# Fitting an antibody to a surface of exposed strands and charged helices

A site that places hydrophobic side chains beside charged ones poses two problems: a binder must cover the nonpolar surface, yet compensate any charge it screens from water. Here that site belonged to an AsnC/Lrp ligand binding domain-containing transcription regulator from Nitrososphaerota, and the binder was an antibody Fv. All structures and binding effects described below were computed, not measured.

Target sequence: MENLFSTAFVLIMCKQDSATDVTNQLDDIDTVKEITTVDGPWRMIVKLESSNLDHIRDAIRYKLRRISGIETTLTLVKYMQ

Starting antibody: VH: EVQLVESGAEVKKPGSSVKVSCKASGYTFTFHIMHWVRQAPGQGLEWMGGIVPIVGLAYYAQKFQGRVTITADESTSTAYMELSSLRSEDTAVYYCAREASFYPGLLDVWGQGTTVTVSS VL: QSALTQPASVSGSLGQSVTISCTGTSSDVRDLDDVSWYQQHPGKAPNLMIYEDKRASGVSNRFSGSKSGNTASLTISGLQAEDEADYYCSSLDDYFNVVFGGGTKLTVL

Modelled complex:
């Protein structure tokens, strides 16, 4: 059977000196598959992936949005593979 | 003050295209997704799509896939929506709306709306 | 045909309370934890009022949002004439598309 995953990317701008703490909190979210740190105002690009779309929505709504140390986020559209 | 100012009213013939602009001010344009929502006379709100301005990535409601193009010009803080192959059913008010930080799909600031009339 | 169902109209008397419901009716709209509510006066753009259980900036505490099961509710207490408007609920579907309910016309008697 074909593996169908839903993917979301979240751009994260961290508060000053918060990137390590934000990364540690992101590591506790099971749908988070990749964390890429970049220079610039968007300090992180986070890939969330699951075969269940509800898990991605819940991770963003209940876990990621509540992480201390985040200044703002921008969620990119999901796509189907 | 956060503001979204849309272009003026348009009257179009069936089969033509319309391009509506939405100029943003009072915030950092690239930090928020811009959405487009339309409302036919006497009808409800209908989401058309949105754009992530920092990467130029647009996404669309399935109904409009292939007919709508959403773009953004970071240098002028302006989003655009172009709807092609117009039909009379496309007569509506077209709104741009900004997505709030932290809340995907939450539309916290709206443009004044652009009336597009499609008639022969 | 919307995945969010609202009553077409509700009414209430000045000073009373009214509740407007919004029910998820599609497998693609699985819950309403991310529900929001917009007010629209005739000829005007929609205005964000409620997101989840929170009020948008500047919104009177007469407006409140709640959820039970697959139904979200907007409650307006102490009805005033200016509350007469159309009200839309909104949520994300499974594909992160924005979905609006069909809208509810509130008449203040």
């Amino acid at each position: 059977m074909e593996n169908l995953f839903s993917t979301a990317f979240v751009l994260i701008m961290c508060k000053q000196d918060s990137a390590t703490d934000v990364t540690n909190q992101l590591d506790d979210i099971d749908t988070v598959k990749e964390i890429t740190t970049v220079d610039g105002p968007w300090r992180m690009i986070v890939k969330l992936e699951s075969s269940n779309l509800d898990h991605i929505r819940d991770a963003i709504r209940y876990k990621l949005r509540r992480i201390s140390g985040i200044e703002t986020t921008l969620t990119l559209v999901k796509y189907m593979q | 003050e956060v503001q979204l100012v849309e272009s003026g009213a348009e009257v179009k013939k069936p089969g033509s295209s319309v391009k509506v602009s939405c100029k943003a001010s009072g915030y950092t344009f690239t930090f928020h997704i811009m959405h487009w929502v339309r409302q036919a006379p006497g009808q409800g709100l209908e989401w058309m799509g949105g754009i992530v301005p920092i990467v130029g990535l647009a996404y669309y409601a399935q109904k409009f896939q292939g007919r709508v193009t959403i773009t953004a010009d970071e240098s002028t803080s302006t989003a655009y929506m172009e709807l092609s192959s117009l039909r009379s059913e496309d007569t509506a008010v077209y709104y741009c709306a900004r997505e709030a930080s932290f809340y995907p799909g939450l539309l916290d600031v709206w443009g004044q709306g652009t009336t597009v009339t499609v008639s022969s | 045909q919307s995945a969010l169902t609202q009553p077409a109209s509700v009414s209430g008397s000045l000073g009373q309370s009214v509740t407007i419901s919004c029910t998820g009716t599609s497998s693609d709209v699985r819950d309403l934890d991310d529900v929001s509510w917009y007010q629209q006066h005739p000829g005007k753009a929609p205005n964000l009022m409620i997101y989840e259980d929170k009020r948008a900036s500047g919104v009177s505490n007469r407006f409140s949002g709640s959820k039970s099961g697959n139904t979200a509710s907007l409650t307006i207490s102490g009805l005033q004439a200016e509350d007469e408007a159309d009200y839309y609920c909104s949520s994300l579907d499974d594909y992160f598309n924005v979905v609006f309910g069909g809208g509810t016309k509130l008449t203040v008697l």

Numbering ran sequentially along each chain and followed no antibody scheme. The target's strands presented M13, L74, L76 and V77, with W42 in a loop, while its helices mixed L53 and I60 with D54, R57, R61 and R65. The heavy chain began mostly over the strands, and the light chain over the helices. Each design was built on and compared with the template, the best sequence up to that point.

## 1. Heavy-chain F31L

Heavy-chain F31L was predicted to leave binding about the same, and the template stayed. In CDR-H1, leucine rested against target M13 and W42 as phenylalanine had, suggesting that this patch did not require an aromatic partner. Elsewhere, heavy-chain Y59 lost its packing against target V77, as did light-chain R30 against target D54.

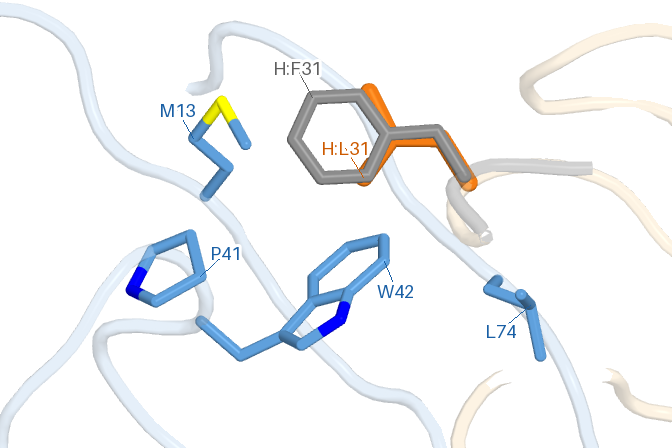
Heavy-chain F31L, with the old side chain gray, the new one orange, and target M13, P41, W42 and L74 blue. Here and below, any dashes link polar atoms that lie close in one sampled model; the text goes by what most predictions agree on, which may be fewer bonds.

## 2. Heavy-chain Y103D

Heavy-chain Y103D was predicted to diminish binding and was discarded. The CDR-H3 tyrosine had lain against target R65, whereas the new complex could not be modelled reliably. Aspartate offered a complementary charge, but was probably too short to replace the broad surface that a ring presents to arginine.

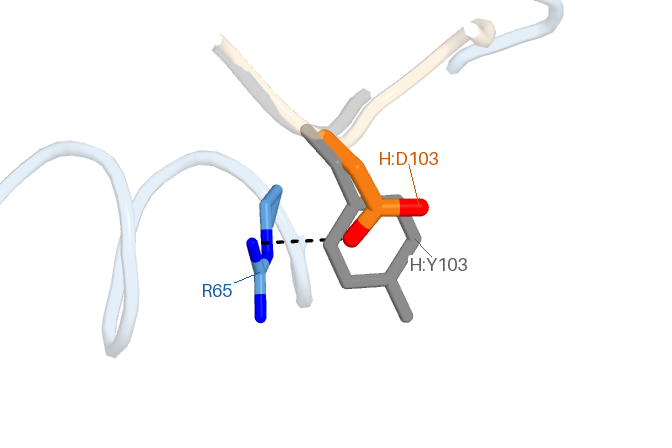
Heavy-chain Y103D beside target R65.

## 3. Heavy-chain Y103W with light-chain R30Q

Together, heavy-chain Y103W and light-chain R30Q were predicted to diminish binding greatly, so neither was kept. No dependable binding geometry emerged. Tryptophan may have fitted poorly beside target R65, and neutral glutamine could not reproduce the CDR-L1 arginine's salt bridge to target D54. Either could have been responsible.

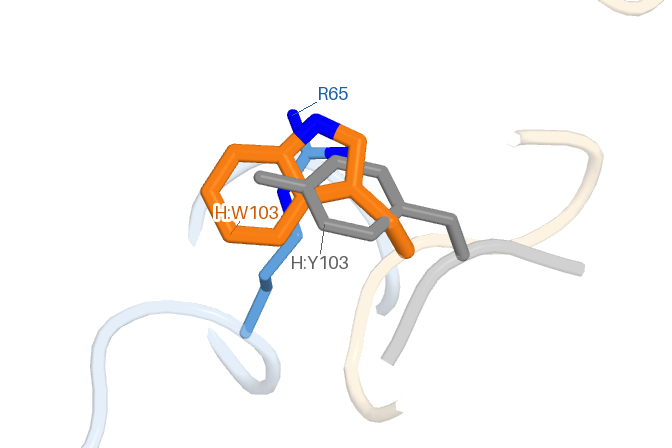
Heavy-chain Y103W beside target R65.

## 4. Heavy-chain F102T/Y103W with light-chain D94L

Combining heavy-chain F102T/Y103W with light-chain D94L sharply diminished predicted binding, and the template stood. Heavy-chain F102 had spread across target R65 and I70 through T73, while light-chain D94 had formed a salt bridge with target R57. The new contacts were uncertain, but the design shrank a central side chain, enlarged its neighbour and removed a charge partner all at once.

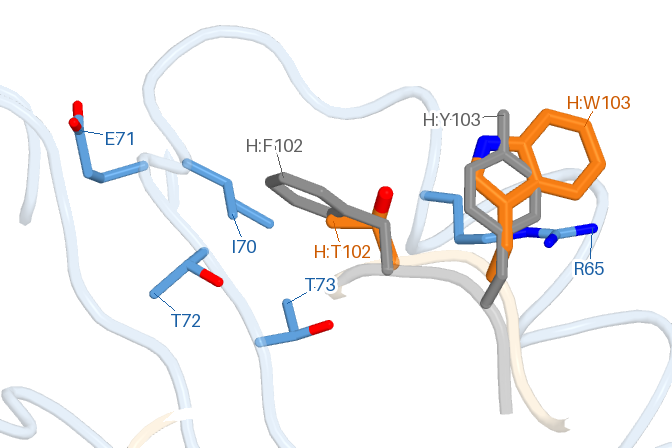
Heavy-chain F102T/Y103W with target R65 and I70 through T73.

## 5. Heavy-chain V52L with light-chain Y95F

The pairing of heavy-chain V52L and light-chain Y95F was predicted to diminish binding and was dropped. The CDR-H2 valine had touched target L74 and L76, and the CDR-L3 tyrosine target L53. Extra length might have crowded the strand, or the missing hydroxyl might have mattered, but without a trustworthy structure the cause remained open.

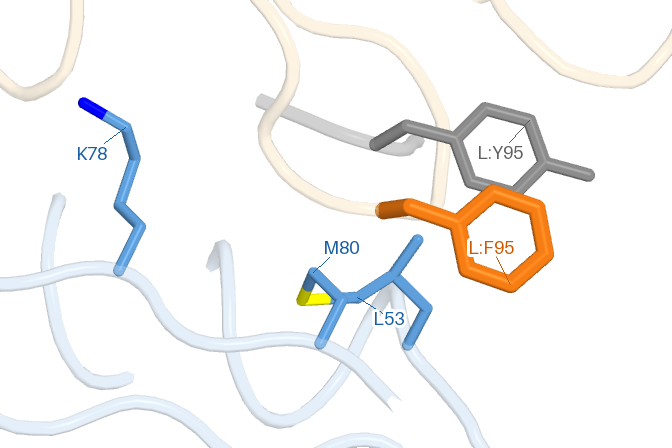
Light-chain Y95F with target L53, K78 and M80.

## 6. Heavy-chain F102K with light-chain F96V

Heavy-chain F102K with light-chain F96V diminished predicted binding, leaving the template in place. Both replacements removed rings from the interface, the first near target R65 and I70, the second against target R57 and I60. Valine probably covered less of that helix, although the antibody's placement was too uncertain to tell.

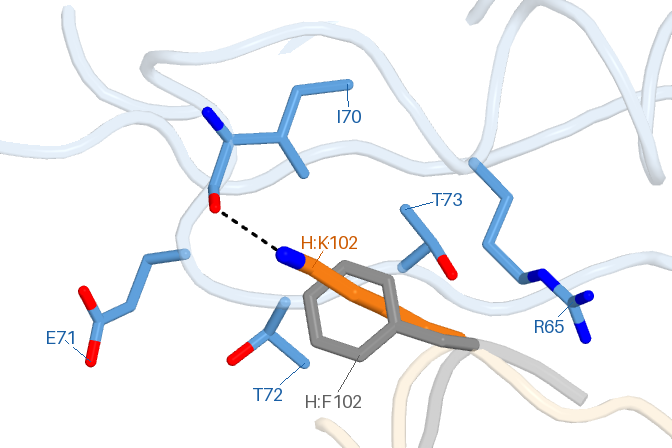
Heavy-chain F102K with target R65 and I70 through T73.

## 7. Heavy-chain F102A with light-chain F96Q

Heavy-chain F102A and light-chain F96Q were jointly predicted to diminish binding and were not retained. The complex again lacked a well-defined arrangement. Alanine offered little surface to the region around target I70, and glutamine brought a polar amide where a ring had met target I60, so lost nonpolar packing was plausible at either position.

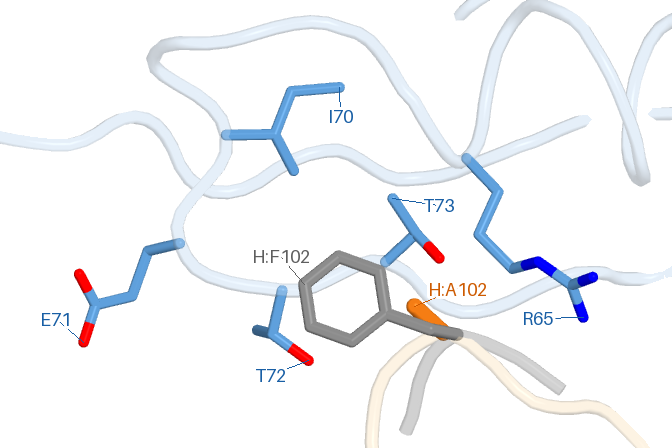
Heavy-chain F102A with target R65 and I70 through T73.

## 8. Heavy-chain T30V/I33Y/Y103W

The heavy-chain combination T30V/I33Y/Y103W was predicted to diminish binding severely and was set aside. In CDR-H1, T30 had only grazed target W42 and L74, while I33 had sat against that same leucine. A larger, more polar tyrosine may have disturbed this fit, though no reliable model showed it. Y103W, shared with designs 3 and 4, was another suspect.

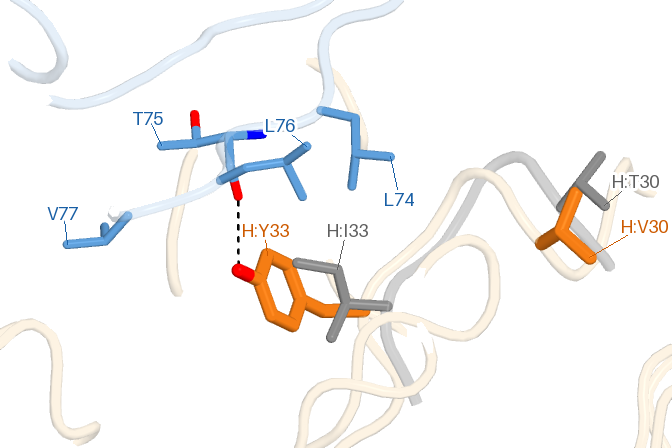
Heavy-chain T30V/I33Y with target L74 through V77.

## 9. Heavy-chain F102K/P104L

Heavy-chain F102K/P104L was predicted to boost binding and became the template. Lysine preserved packing against target R65, I70 and T72 and added a hydrogen bond to the I70 backbone. Where proline had packed against target T75, leucine also engaged I60. Elsewhere, heavy-chain V55 settled on target L76 and the light chain gained hydrogen bonds to target R57 and Y62, while the losses included heavy-chain I54 against target W42.

Lysine can pack with its hydrocarbon stem while its tip donates a hydrogen bond, which may explain its fit so near an arginine. The contrast with design 6 showed that the same replacement could fare differently with different companions.

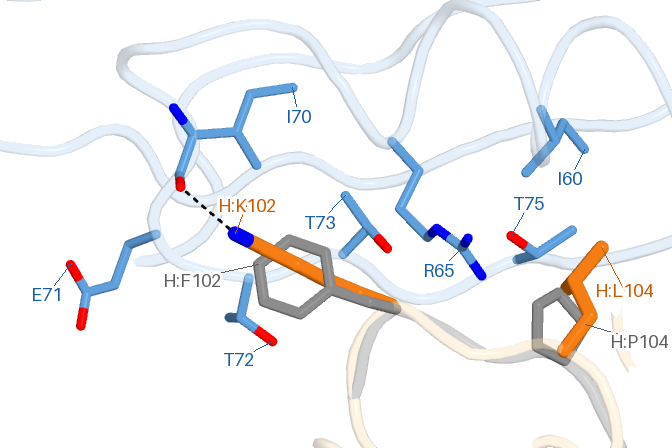
Heavy-chain F102K/P104L with target I60, R65, I70, T72 and T75.

## 10. Heavy-chain I54L

On its own, heavy-chain I54L boosted predicted binding and was carried forward. The CDR-H2 isoleucine had merely brushed target L11, W42 and L74, whereas leucine nestled against W42 and L74. Since these side chains are isomers, the gain probably came from shape, with the branch moved farther from the backbone. A backbone hydrogen bond from light-chain Y95 to target Y79 was lost.

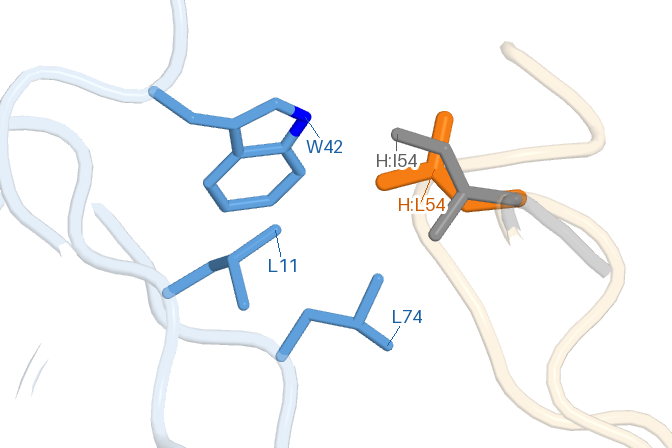
Heavy-chain I54L with target L11, W42 and L74.

## 11. Heavy-chain L57I/K102R with light-chain F96V

Heavy-chain L57I/K102R plus light-chain F96V was predicted to diminish binding greatly and was rejected. In the template, heavy-chain L57 touched target L76, heavy-chain K102 hydrogen-bonded to the target I70 backbone, and light-chain F96 spanned target L53, I56, R57, I60 and V77. Valine seemed too small for that space, but the new interface was unresolved and no replacement could be singled out.

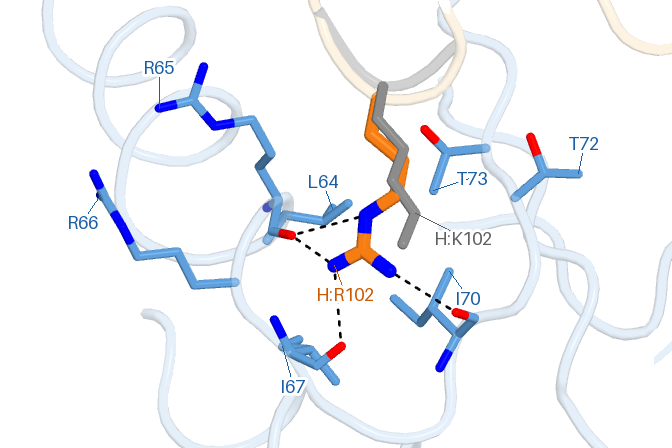
Heavy-chain K102R with target R65, I70, T72 and their neighbours.

## 12. Heavy-chain T30W/Y103W with light-chain F96W

With heavy-chain T30W/Y103W and light-chain F96W, predicted binding diminished steeply, so the template was unchanged. Heavy-chain W30 remained at the fringe of target L74, heavy-chain W103 still met target R65, and light-chain W96 kept the phenylalanine's partners while adding target T75. However, heavy-chain V55 lost its packing against target L76, and light-chain L92 lost both packing and a backbone hydrogen bond with target R57. The bulky rings may have held their places at their neighbours' expense.

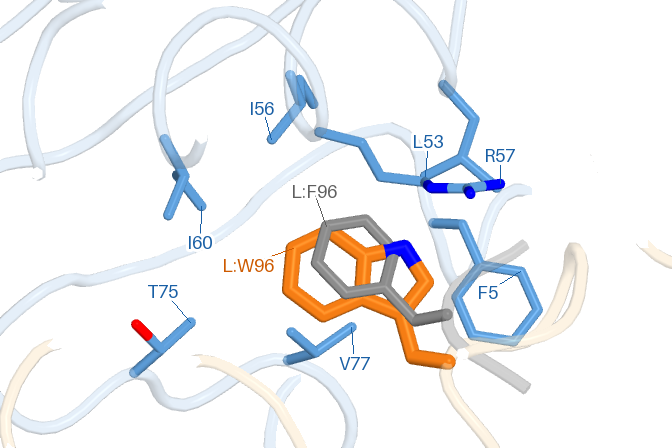
Light-chain F96W with target L53, I56, R57, I60, T75 and V77.

## 13. Heavy-chain L104P with light-chain D94S

Heavy-chain L104P alongside light-chain D94S was predicted to diminish binding and was not adopted. The restored proline scarcely reached target I60 and T75, which leucine had covered. Serine gave up the aspartate's salt bridge to target R57, but removed a like-charge pairing with target D54 and formed a hydrogen bond to it.

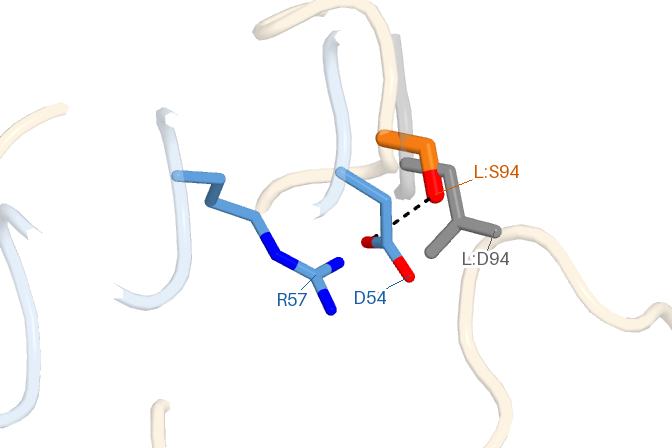
Light-chain D94S with target D54 and R57.

## 14. Light-chain D94S

Light-chain D94S alone left predicted binding essentially unchanged, and the template kept its aspartate. Serine again hydrogen-bonded to target D54, so relief from repulsion may have balanced the lost salt bridge to target R57. The comparison pointed to heavy-chain L104P as the cause of the decline in design 13.

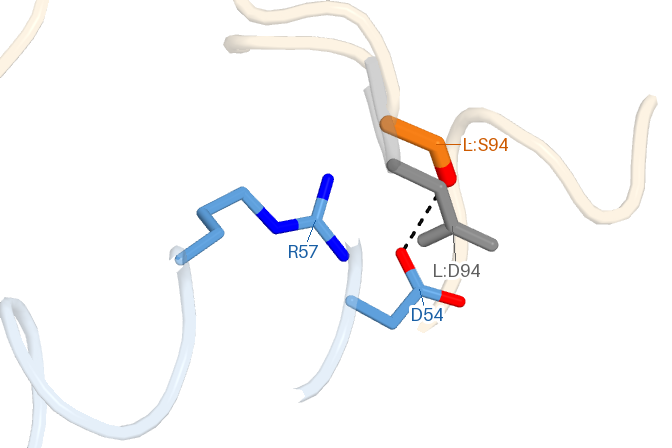
Light-chain D94S beside target D54 and R57.

## 15. Heavy-chain V52A with light-chain D94K/Y95K

Heavy-chain V52A with light-chain D94K/Y95K was predicted to boost binding, and all three entered the template. Light-chain K94 lay against target D54, replacing a like charge with an opposite one, although no salt bridge appeared between them and the one to target R57 was gone. Light-chain K95 hardly touched target L53, heavy-chain A52 gave up packing against target L74, and heavy-chain L57 withdrew from target L76. Better charge matching may have outweighed these losses, but the contacts did not fully explain the gain.

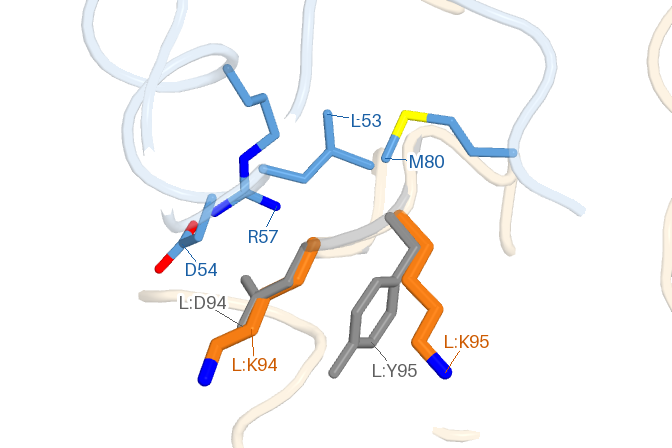
Light-chain D94K/Y95K with target L53, D54, R57 and M80.

## The resulting antibody and the target's preferences

Design 15 was the best overall, with predicted binding far better than at the start and a confidently modelled interface. It carried heavy-chain V52A/I54L/F102K/P104L and light-chain D94K/Y95K.

Final antibody: VH: EVQLVESGAEVKKPGSSVKVSCKASGYTFTFHIMHWVRQAPGQGLEWMGGIAPLVGLAYYAQKFQGRVTITADESTSTAYMELSSLRSEDTAVYYCAREASKYLGLLDVWGQGTTVTVSS VL: QSALTQPASVSGSLGQSVTISCTGTSSDVRDLDDVSWYQQHPGKAPNLMIYEDKRASGVSNRFSGSKSGNTASLTISGLQAEDEADYYCSSLDKKFNVVFGGGTKLTVL

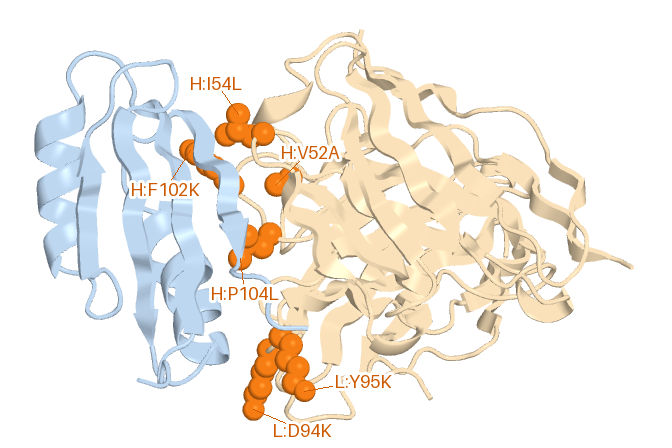
The final complex, with the target pale blue, the antibody pale orange and side chains that differ from the start as orange spheres.

Over the target's strands and W42 loop, the predictions favored nonpolar side chains at heavy-chain positions 31, 33, 54 and 55. Phenylalanine or leucine served at 31, and leucine was preferred to isoleucine at 54. In CDR-H3, they favored leucine over proline at 104 to reach target I60 and T75, accompanied by lysine at 102 for the target I70 backbone and tyrosine at 103 against target R65.

Along the helices, the favored light chain kept F96 in the hydrophobic patch, paired D34 and E52 with target R61 and R65 respectively, and set basic R30 and K94 near target D54.

The predictions argued against aspartate at heavy-chain 103. They also disfavored every design that put tryptophan there or replaced light-chain F96, although those replacements were never tested alone. Overall, they favored nonpolar side chains of fitting shape over added bulk, and charges matched to their immediate neighbours.